# Nanobody changes against a Xanthomonas phospholipase

Target, a phospholipase from Xanthomonas: MTLLTSAPAFATGDILTFGADHAPHSFIVYSGGDDDGIGGLVVYWPKIAARSLPAGSTKWDFNREANELRVTFTNPGRNDLPPSFTLEIVGKRGTLTYGKRVLSGTTTWMSGPLKGY

Starting nanobody, numbered sequentially along the chain: QVQLQESGGGLVQAGGSLRLSCAASGTILSLYVVGWYRQAPGKERELVAGIFLNGFTFYADSVKSRFTISRDNAKNTVYLQMNSLKPEDTAVYYCAAAGIRRPDEQYWGQGTQVTVSS

Predicted starting complex, target first:
Amino acid sequence: MTLLTSAPAFATGDILTFGADHAPHSFIVYSGGDDDGIGGLVVYWPKIAARSLPAGSTKWDFNREANELRVTFTNPGRNDLPPSFTLEIVGKRGTLTYGKRVLSGTTTWMSGPLKGY
Amino acid sequence: QVQLQESGGGLVQAGGSLRLSCAASGTILSLYVVGWYRQAPGKERELVAGIFLNGFTFYADSVKSRFTISRDNAKNTVYLQMNSLKPEDTAVYYCAAAGIRRPDEQYWGQGTQVTVSS
Repeated sequence: MTLLTSAPAFATGDILTFGADHAPHSFIVYSGGDDDGIGGLVVYWPKIAARSLPAGSTKWDFNREANELRVTFTNPGRNDLPPSFTLEIVGKRGTLTYGKRVLSGTTTWMSGPLKGY
Repeated sequence: QVQLQESGGGLVQAGGSLRLSCAASGTILSLYVVGWYRQAPGKERELVAGIFLNGFTFYADSVKSRFTISRDNAKNTVYLQMNSLKPEDTAVYYCAAAGIRRPDEQYWGQGTQVTVSS
């Protein structure tokens, strides 16, 4: 449970990239500033055209104290989109999970690492 | 070596317009996600607009409908068209580029000052 504050500090938007170490999966994420959600997500998934995911199909959880970002995509039943996945990012590392697969990878934040280093 | 150089900043009256340019040398900008960030005195740096490798664009809520990011691949340049400028848009604006397959590959320009007077 996130502690509720009446006015969260400015949630600074940023661009981050994730690339799987040994697979072609990659993501570009615009971390939205105002609503604790994603402002944009472009997914590069094998055999699927690169695309933004539909509005409302993702949820994210930004634990600033633990320096973690989690993005969850729930596929609404479309074959032209990736399968449902979870992307978890801790600092410069991330983990992509979908079905029975778990892929590790590297992340870069344009404004620098999440706080708490 | 890769370098990003911003231009087009300056002093403008509220309601006015400016167009910022980010010209790159030493690389091809269309291979990167490119973002415009701004930082006002006493505030954290914030991302205001970006353009992805595939041409998709995104904007912070505070600048939607007023700012437009675009890319000219022939000139290896990304632009930020800023219309209906407000005093709260006053900041140093930075161009930044990030590679997707080399997550530690990122570049920043030196920044250009935008000052919007009431």

All structures and binding outcomes here are a model's predictions, not measurements.

## Trial 1: F52->W + P103->Y

What do larger rings in CDR2 and CDR3 do?

Result: The pair is computed to be strongly unfavorable, and the starting design remains the incumbent. F52 lies against target I28 and V42, while P103 meets target T106 and hydrogen-bonds through its backbone to T108. The variant cannot be placed reliably. Tryptophan may crowd the interface, or losing proline may loosen the loop.

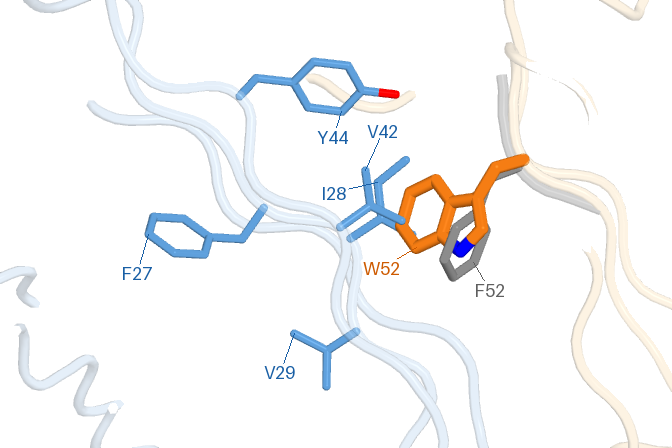
F52->W overlaid on the earlier pose near target I28 and V42, with old side chains gray, new ones orange and target residues blue. Only one of the repeated predictions is pictured each time, with dashes for its possible hydrogen bonds; some don't hold up in repeat predictions, and the text doesn't count them.

## Trial 2: V33->L + I100->V

What if a CDR1 side chain grows while one in CDR3 shrinks?

Result: By the model, the variant is far less likely to bind. V33 rests on target I15 and I28, and I100 on target I28 and Y44. Both replacements stay hydrophobic, yet no dependable pose emerges, suggesting that shape matters around target I28.

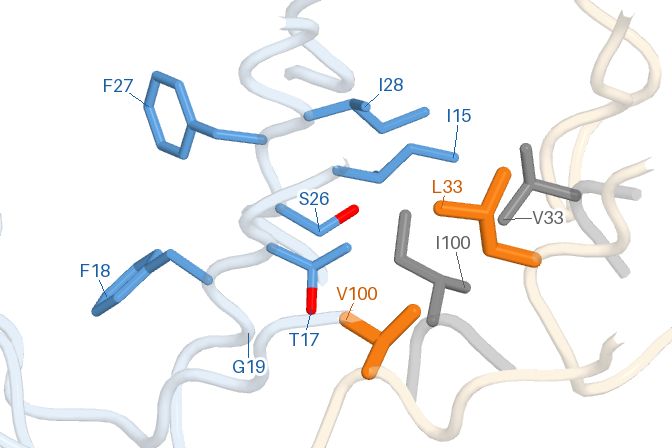
V33->L and I100->V near target I15, T17 and I28.

## Trial 3: V33->F + I100->N

How do a ring and an amide fare at those same positions?

Result: They are computed to be unfavorable. The contacts with target I15, I28 and Y44 give way to an uncertain placement. Phenylalanine may be too bulky, or asparagine too polar, for this hydrophobic patch.

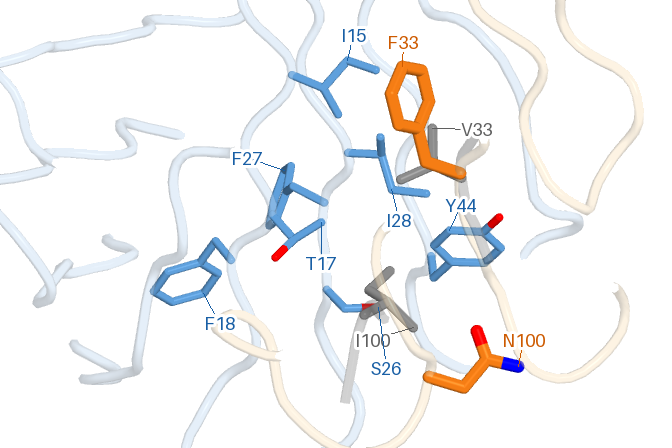
V33->F and I100->N overlaid on the earlier pose near target I15, I28 and Y44.

## Trial 4: V34->R + Y59->D

What follows from adding charges to CDR1 and CDR2?

Result: Binding is much less likely, by the model, which finds no trustworthy pose. V34 only grazes target I15, and Y59 target Y30, so lost contacts explain little. Position 34 usually faces a nanobody's core, where arginine could disturb the fold.

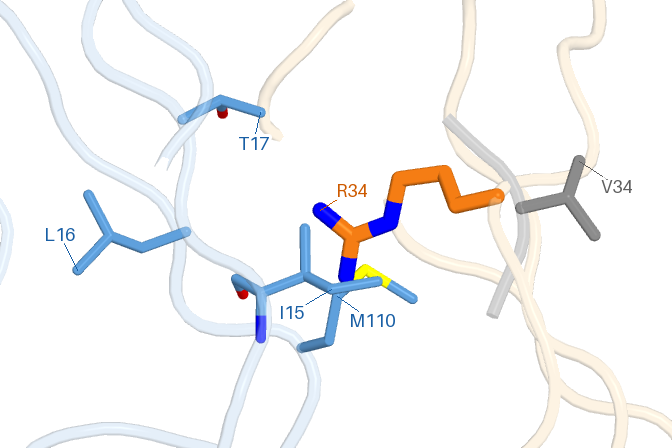
V34->R overlaid on the earlier pose near target I15 and M110.

## Trial 5: F52->V + I100->V

What happens with valine at both CDR2 position 52 and CDR3 position 100?

Result: The pair is computed to be favorable and gives a new incumbent. V52 keeps target I28 and V42, and V100 keeps target I28 and Y44, although binder Q106 loses its hydrogen bond to the target W109 backbone. The contacts offer no clear reason for the gain; smaller side chains may simply sit more comfortably. I100->V also featured in trial 2, so its effect or that pair's depends on the accompanying residues.

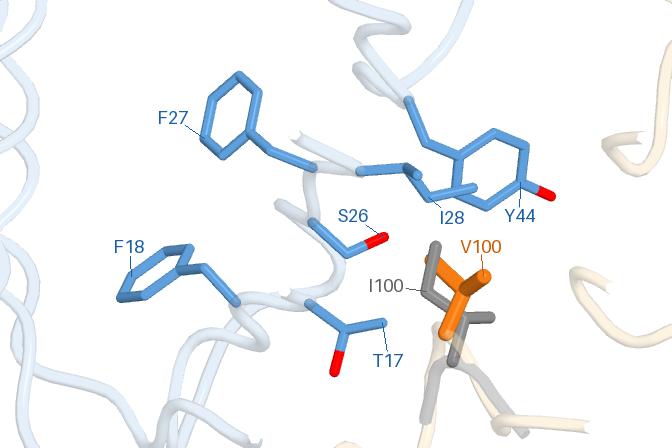
I100->V near target I28 and Y44.

## Trial 6: V100->I + Q106->E

How does CDR3 respond to regaining isoleucine and acquiring an acid?

Result: The variant is far less likely to bind, by the model. V100 touches target I28 and Y44, and Q106 touches target M110, but their replacements yield no reliable pose. Extra bulk or a negative charge beside methionine could be responsible.

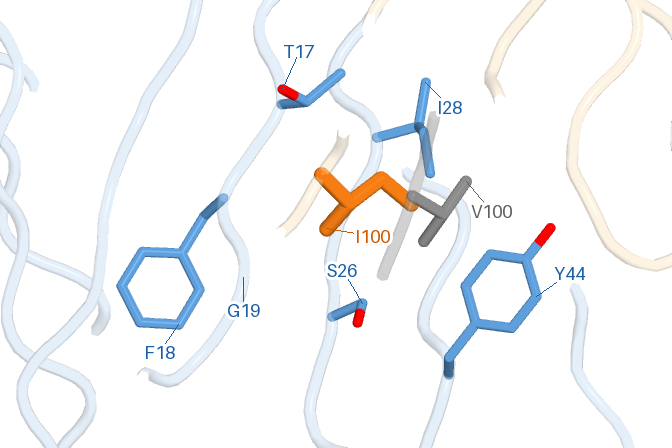
V100->I near target I28 and Y44.

## Trial 7: F56->Y + G99->R

What do a hydroxyl in CDR2 and an arginine in CDR3 bring?

Result: Together they are computed to be favorable, and both enter the incumbent. Y56 keeps the ring's contacts with target Y30 and V42, reaches target S52, and hydrogen-bonds to Y30. R99, like glycine, only brushes target T17.

Elsewhere, binder E44 meets target T12 and Q106 regains its bond to the target W109 backbone, while P103 loses its bond to target T108. Neither change can be credited alone.

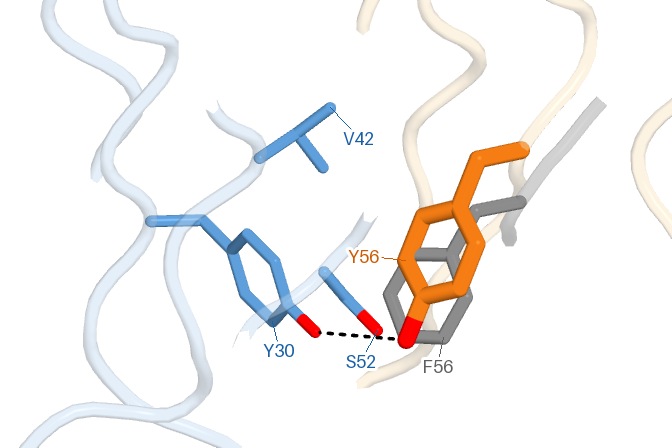
F56->Y near target Y30, V42 and S52.

## Trial 8: Y56->R + A96->Y

What if CDR2 trades a ring for a charge while CDR3 gains a ring?

Result: This is computed to be highly unfavorable, with no settled pose. Arginine removes the ring lying against target Y30, V42 and S52. Tyrosine may also be too large for the spot where A96 meets target M110.

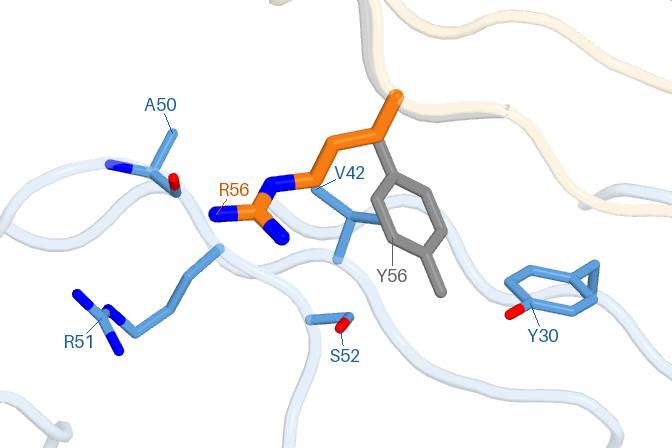
Y56->R overlaid on the earlier pose near target Y30, V42 and S52.

## Trial 9: Y56->F + Q106->H

What comes of restoring phenylalanine in CDR2 and placing histidine in CDR3?

Result: By the model, this variant is more likely to bind, and it becomes the incumbent. F56 keeps target V42 and S52 but gives up Y30, so that hydrogen bond appears dispensable.

Where Q106 bonded to the target W109 backbone, H106 bonds to the M110 backbone and lies against target T108 and M110. Binder Y37 also reaches target S111. Histidine's combination of a flat ring and polar atoms plausibly suits this site, though it is not tested alone.

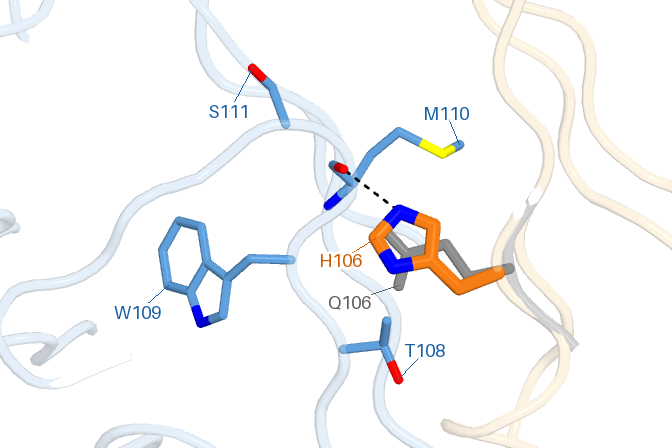
Q106->H near target T108, W109 and M110.

## Trial 10: V33->I + L53->K

How do an extra carbon in CDR1 and a lysine in CDR2 fare?

Result: They are computed to be unfavorable. I33 keeps target I15 and I28 and adds M110. L53 skimmed target Y44, whereas K53 finds no lasting partner, and binder V52 loses target V42. The added contact may come at the cost of shifting CDR2.

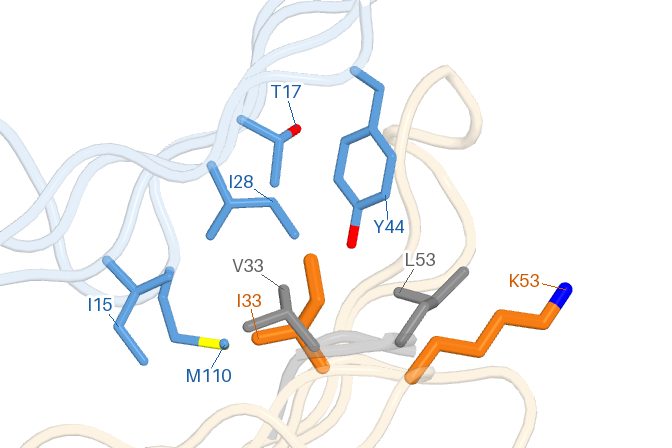
V33->I and L53->K near target I15, I28, Y44 and M110.

## Trial 11: L53->P + H106->E

What do proline in CDR2 and glutamate in CDR3 do?

Result: The model makes binding less likely. Position 53 swaps a faint contact with target Y44 for one with I28. E106 still touches target M110 but lacks histidine's T108 contact and backbone hydrogen bond, a plausible cost. A pose survives here, so glutamate need not be the whole explanation for trial 6.

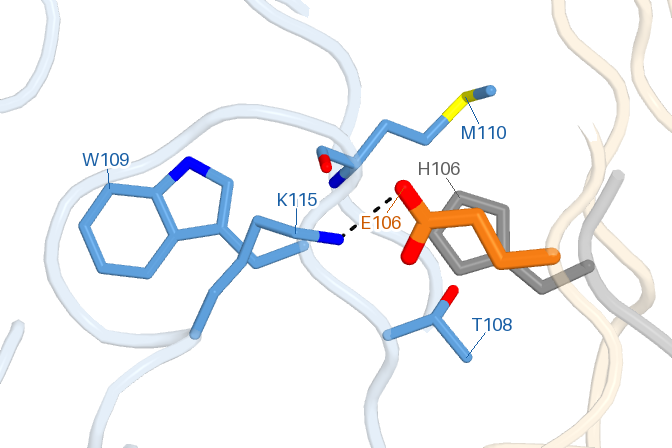
H106->E near target T108, W109 and M110.

## Trial 12: V34->Y + R101->S

What if CDR1 gains a ring and CDR3 exchanges arginine for serine?

Result: The pair is computed to be strongly unfavorable. Y34, like valine, hardly reaches target I15. R101 lies against target G19 and hydrogen-bonds to the backbone of target A20, A23, P24 and H25, whereas S101 only grazes target G19 and T106.

Serine is probably too short to reach that loop. Binder F56 also loses target S52, and H106 its bond to target M110.

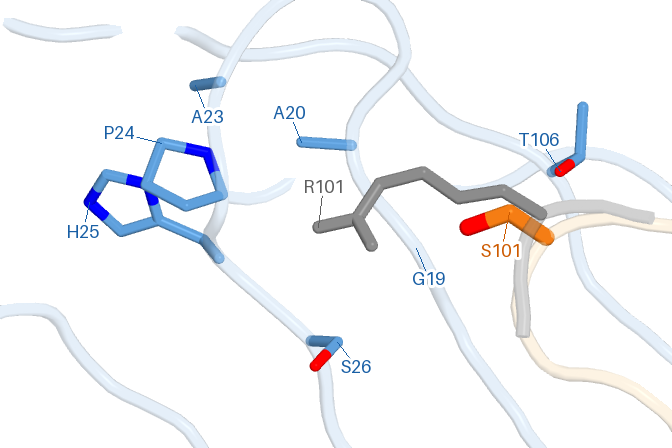
R101->S near target G19, A20, A23, P24 and H25.

## Trial 13: A96->V + R101->L

How does CDR3 fare with two branched hydrophobic residues?

Result: It leaves the nanobody much less likely to bind, by the model. V96 keeps alanine's contact with target M110. L101 has no side-chain hydrogen-bond donors and trades arginine's network for a glancing touch on target S26, the likelier cause.

Binder V100 shifts from target T17 to I28 and P103 regains its backbone bond to target T108, but H106 loses its bond to target M110.

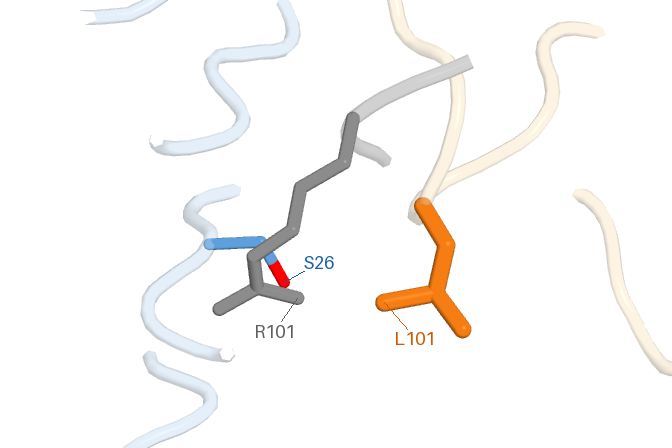
R101->L near target S26, with the old binder overlaid on the new pose.

## Trial 14: G35->R + N54->D

What follows from a positive charge in CDR1 and a negative one in CDR2?

Result: The computed effect is highly unfavorable, and the placement becomes uncertain. G35 lies just within reach of target I15 and M110, where arginine may not fit. N54 rests against target Y44 and A50, with a backbone hydrogen bond to Y44. Aspartate could keep that bond in principle, but brings a charge to the contact.

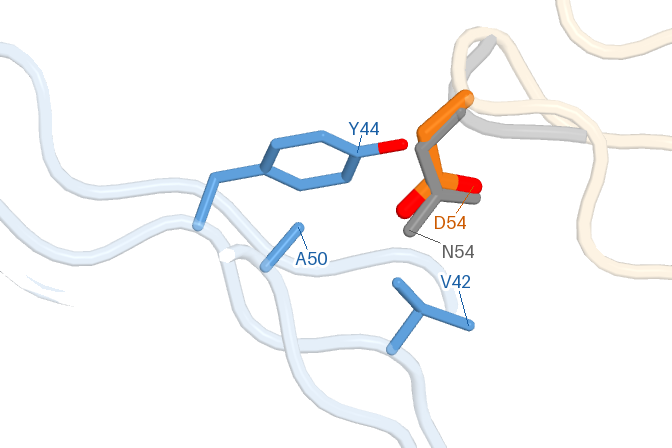
N54->D overlaid on the earlier pose near target Y44 and A50.

## Trial 15: V33->M + R101->E

What do methionine in CDR1 and a charge reversal in CDR3 do?

Result: Binding becomes far less likely, by the model, with no credible pose. Methionine is longer than the valine nestled against target I15 and I28. Glutamate cannot replace arginine as a donor to the target's A20 to H25 loop, and may be repelled by its carbonyl oxygens.

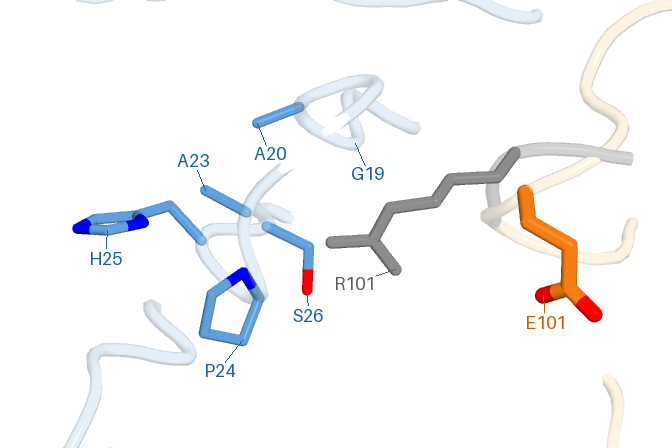
R101->E overlaid on the earlier pose near target A20, A23, P24 and H25.

## Trial 16: G50->L + F58->R

What if CDR2 gains a leucine and swaps a ring for arginine?

Result: These changes are computed to be strongly unfavorable. G50 scarcely meets target I15, while L50 presses against I15 and Y30. F58 covers both of those residues, but R58 keeps only Y30.

Binder Y37 loses target S111, V52 loses target V42, and H106 loses its bond to target M110. Such scattered losses suggest that the whole binding face is displaced.

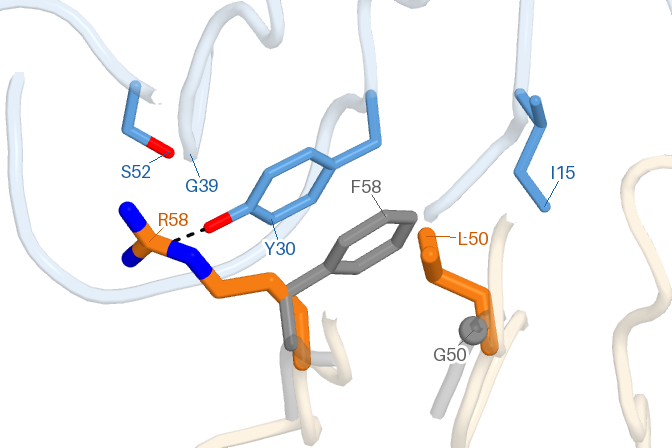
G50->L and F58->R near target I15 and Y30.

## The final design

The best design is the incumbent from trial 9, carrying F52->V, G99->R, I100->V and Q106->H. By the model, it is far more likely to bind than the start, and its interface is confidently predicted.

Final sequence: QVQLQESGGGLVQAGGSLRLSCAASGTILSLYVVGWYRQAPGKERELVAGIVLNGFTFYADSVKSRFTISRDNAKNTVYLQMNSLKPEDTAVYYCAAARVRRPDEHYWGQGTQVTVSS

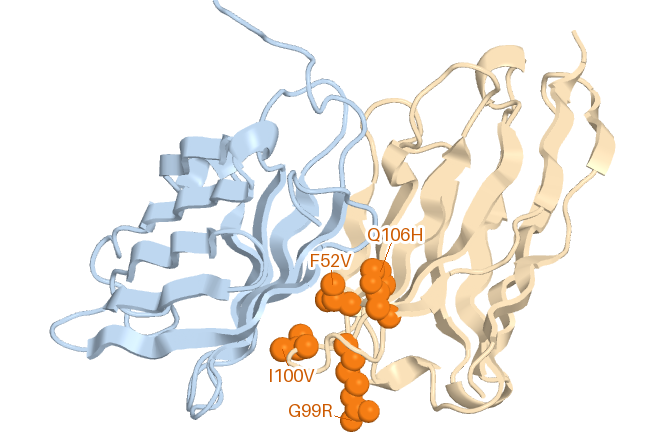
The final complex, with the target pale blue, the binder pale orange and side chains that differ from the start as orange spheres.

## What this target wants

Since every trial pairs two changes, these preferences are inferences. On the target's hydrophobic strands around I15, I28, Y30 and V42, the predictions favor compact valines at binder positions 33 and 52, with aromatic rings at 56 and 58. Nearby, binder N54 meets target Y44 and V100 meets target T17.

Around target M110, they favor small A96 and A98 alongside the binder rings Y37, H106 and W108. These rings also make hydrogen bonds: Y37 to target D14 and the I15 backbone, and H106 and W108 to the M110 backbone. The target's A20 to H25 loop appears to need a long hydrogen-bond donor, supplied by binder R101.

The predictions argue against replacing R101, enlarging binder positions 33, 34, 35, 50 or 96, putting arginine at 56 or 58, and placing acids at 54 or 106. They favor a close fit with backbone hydrogen bonds over added bulk.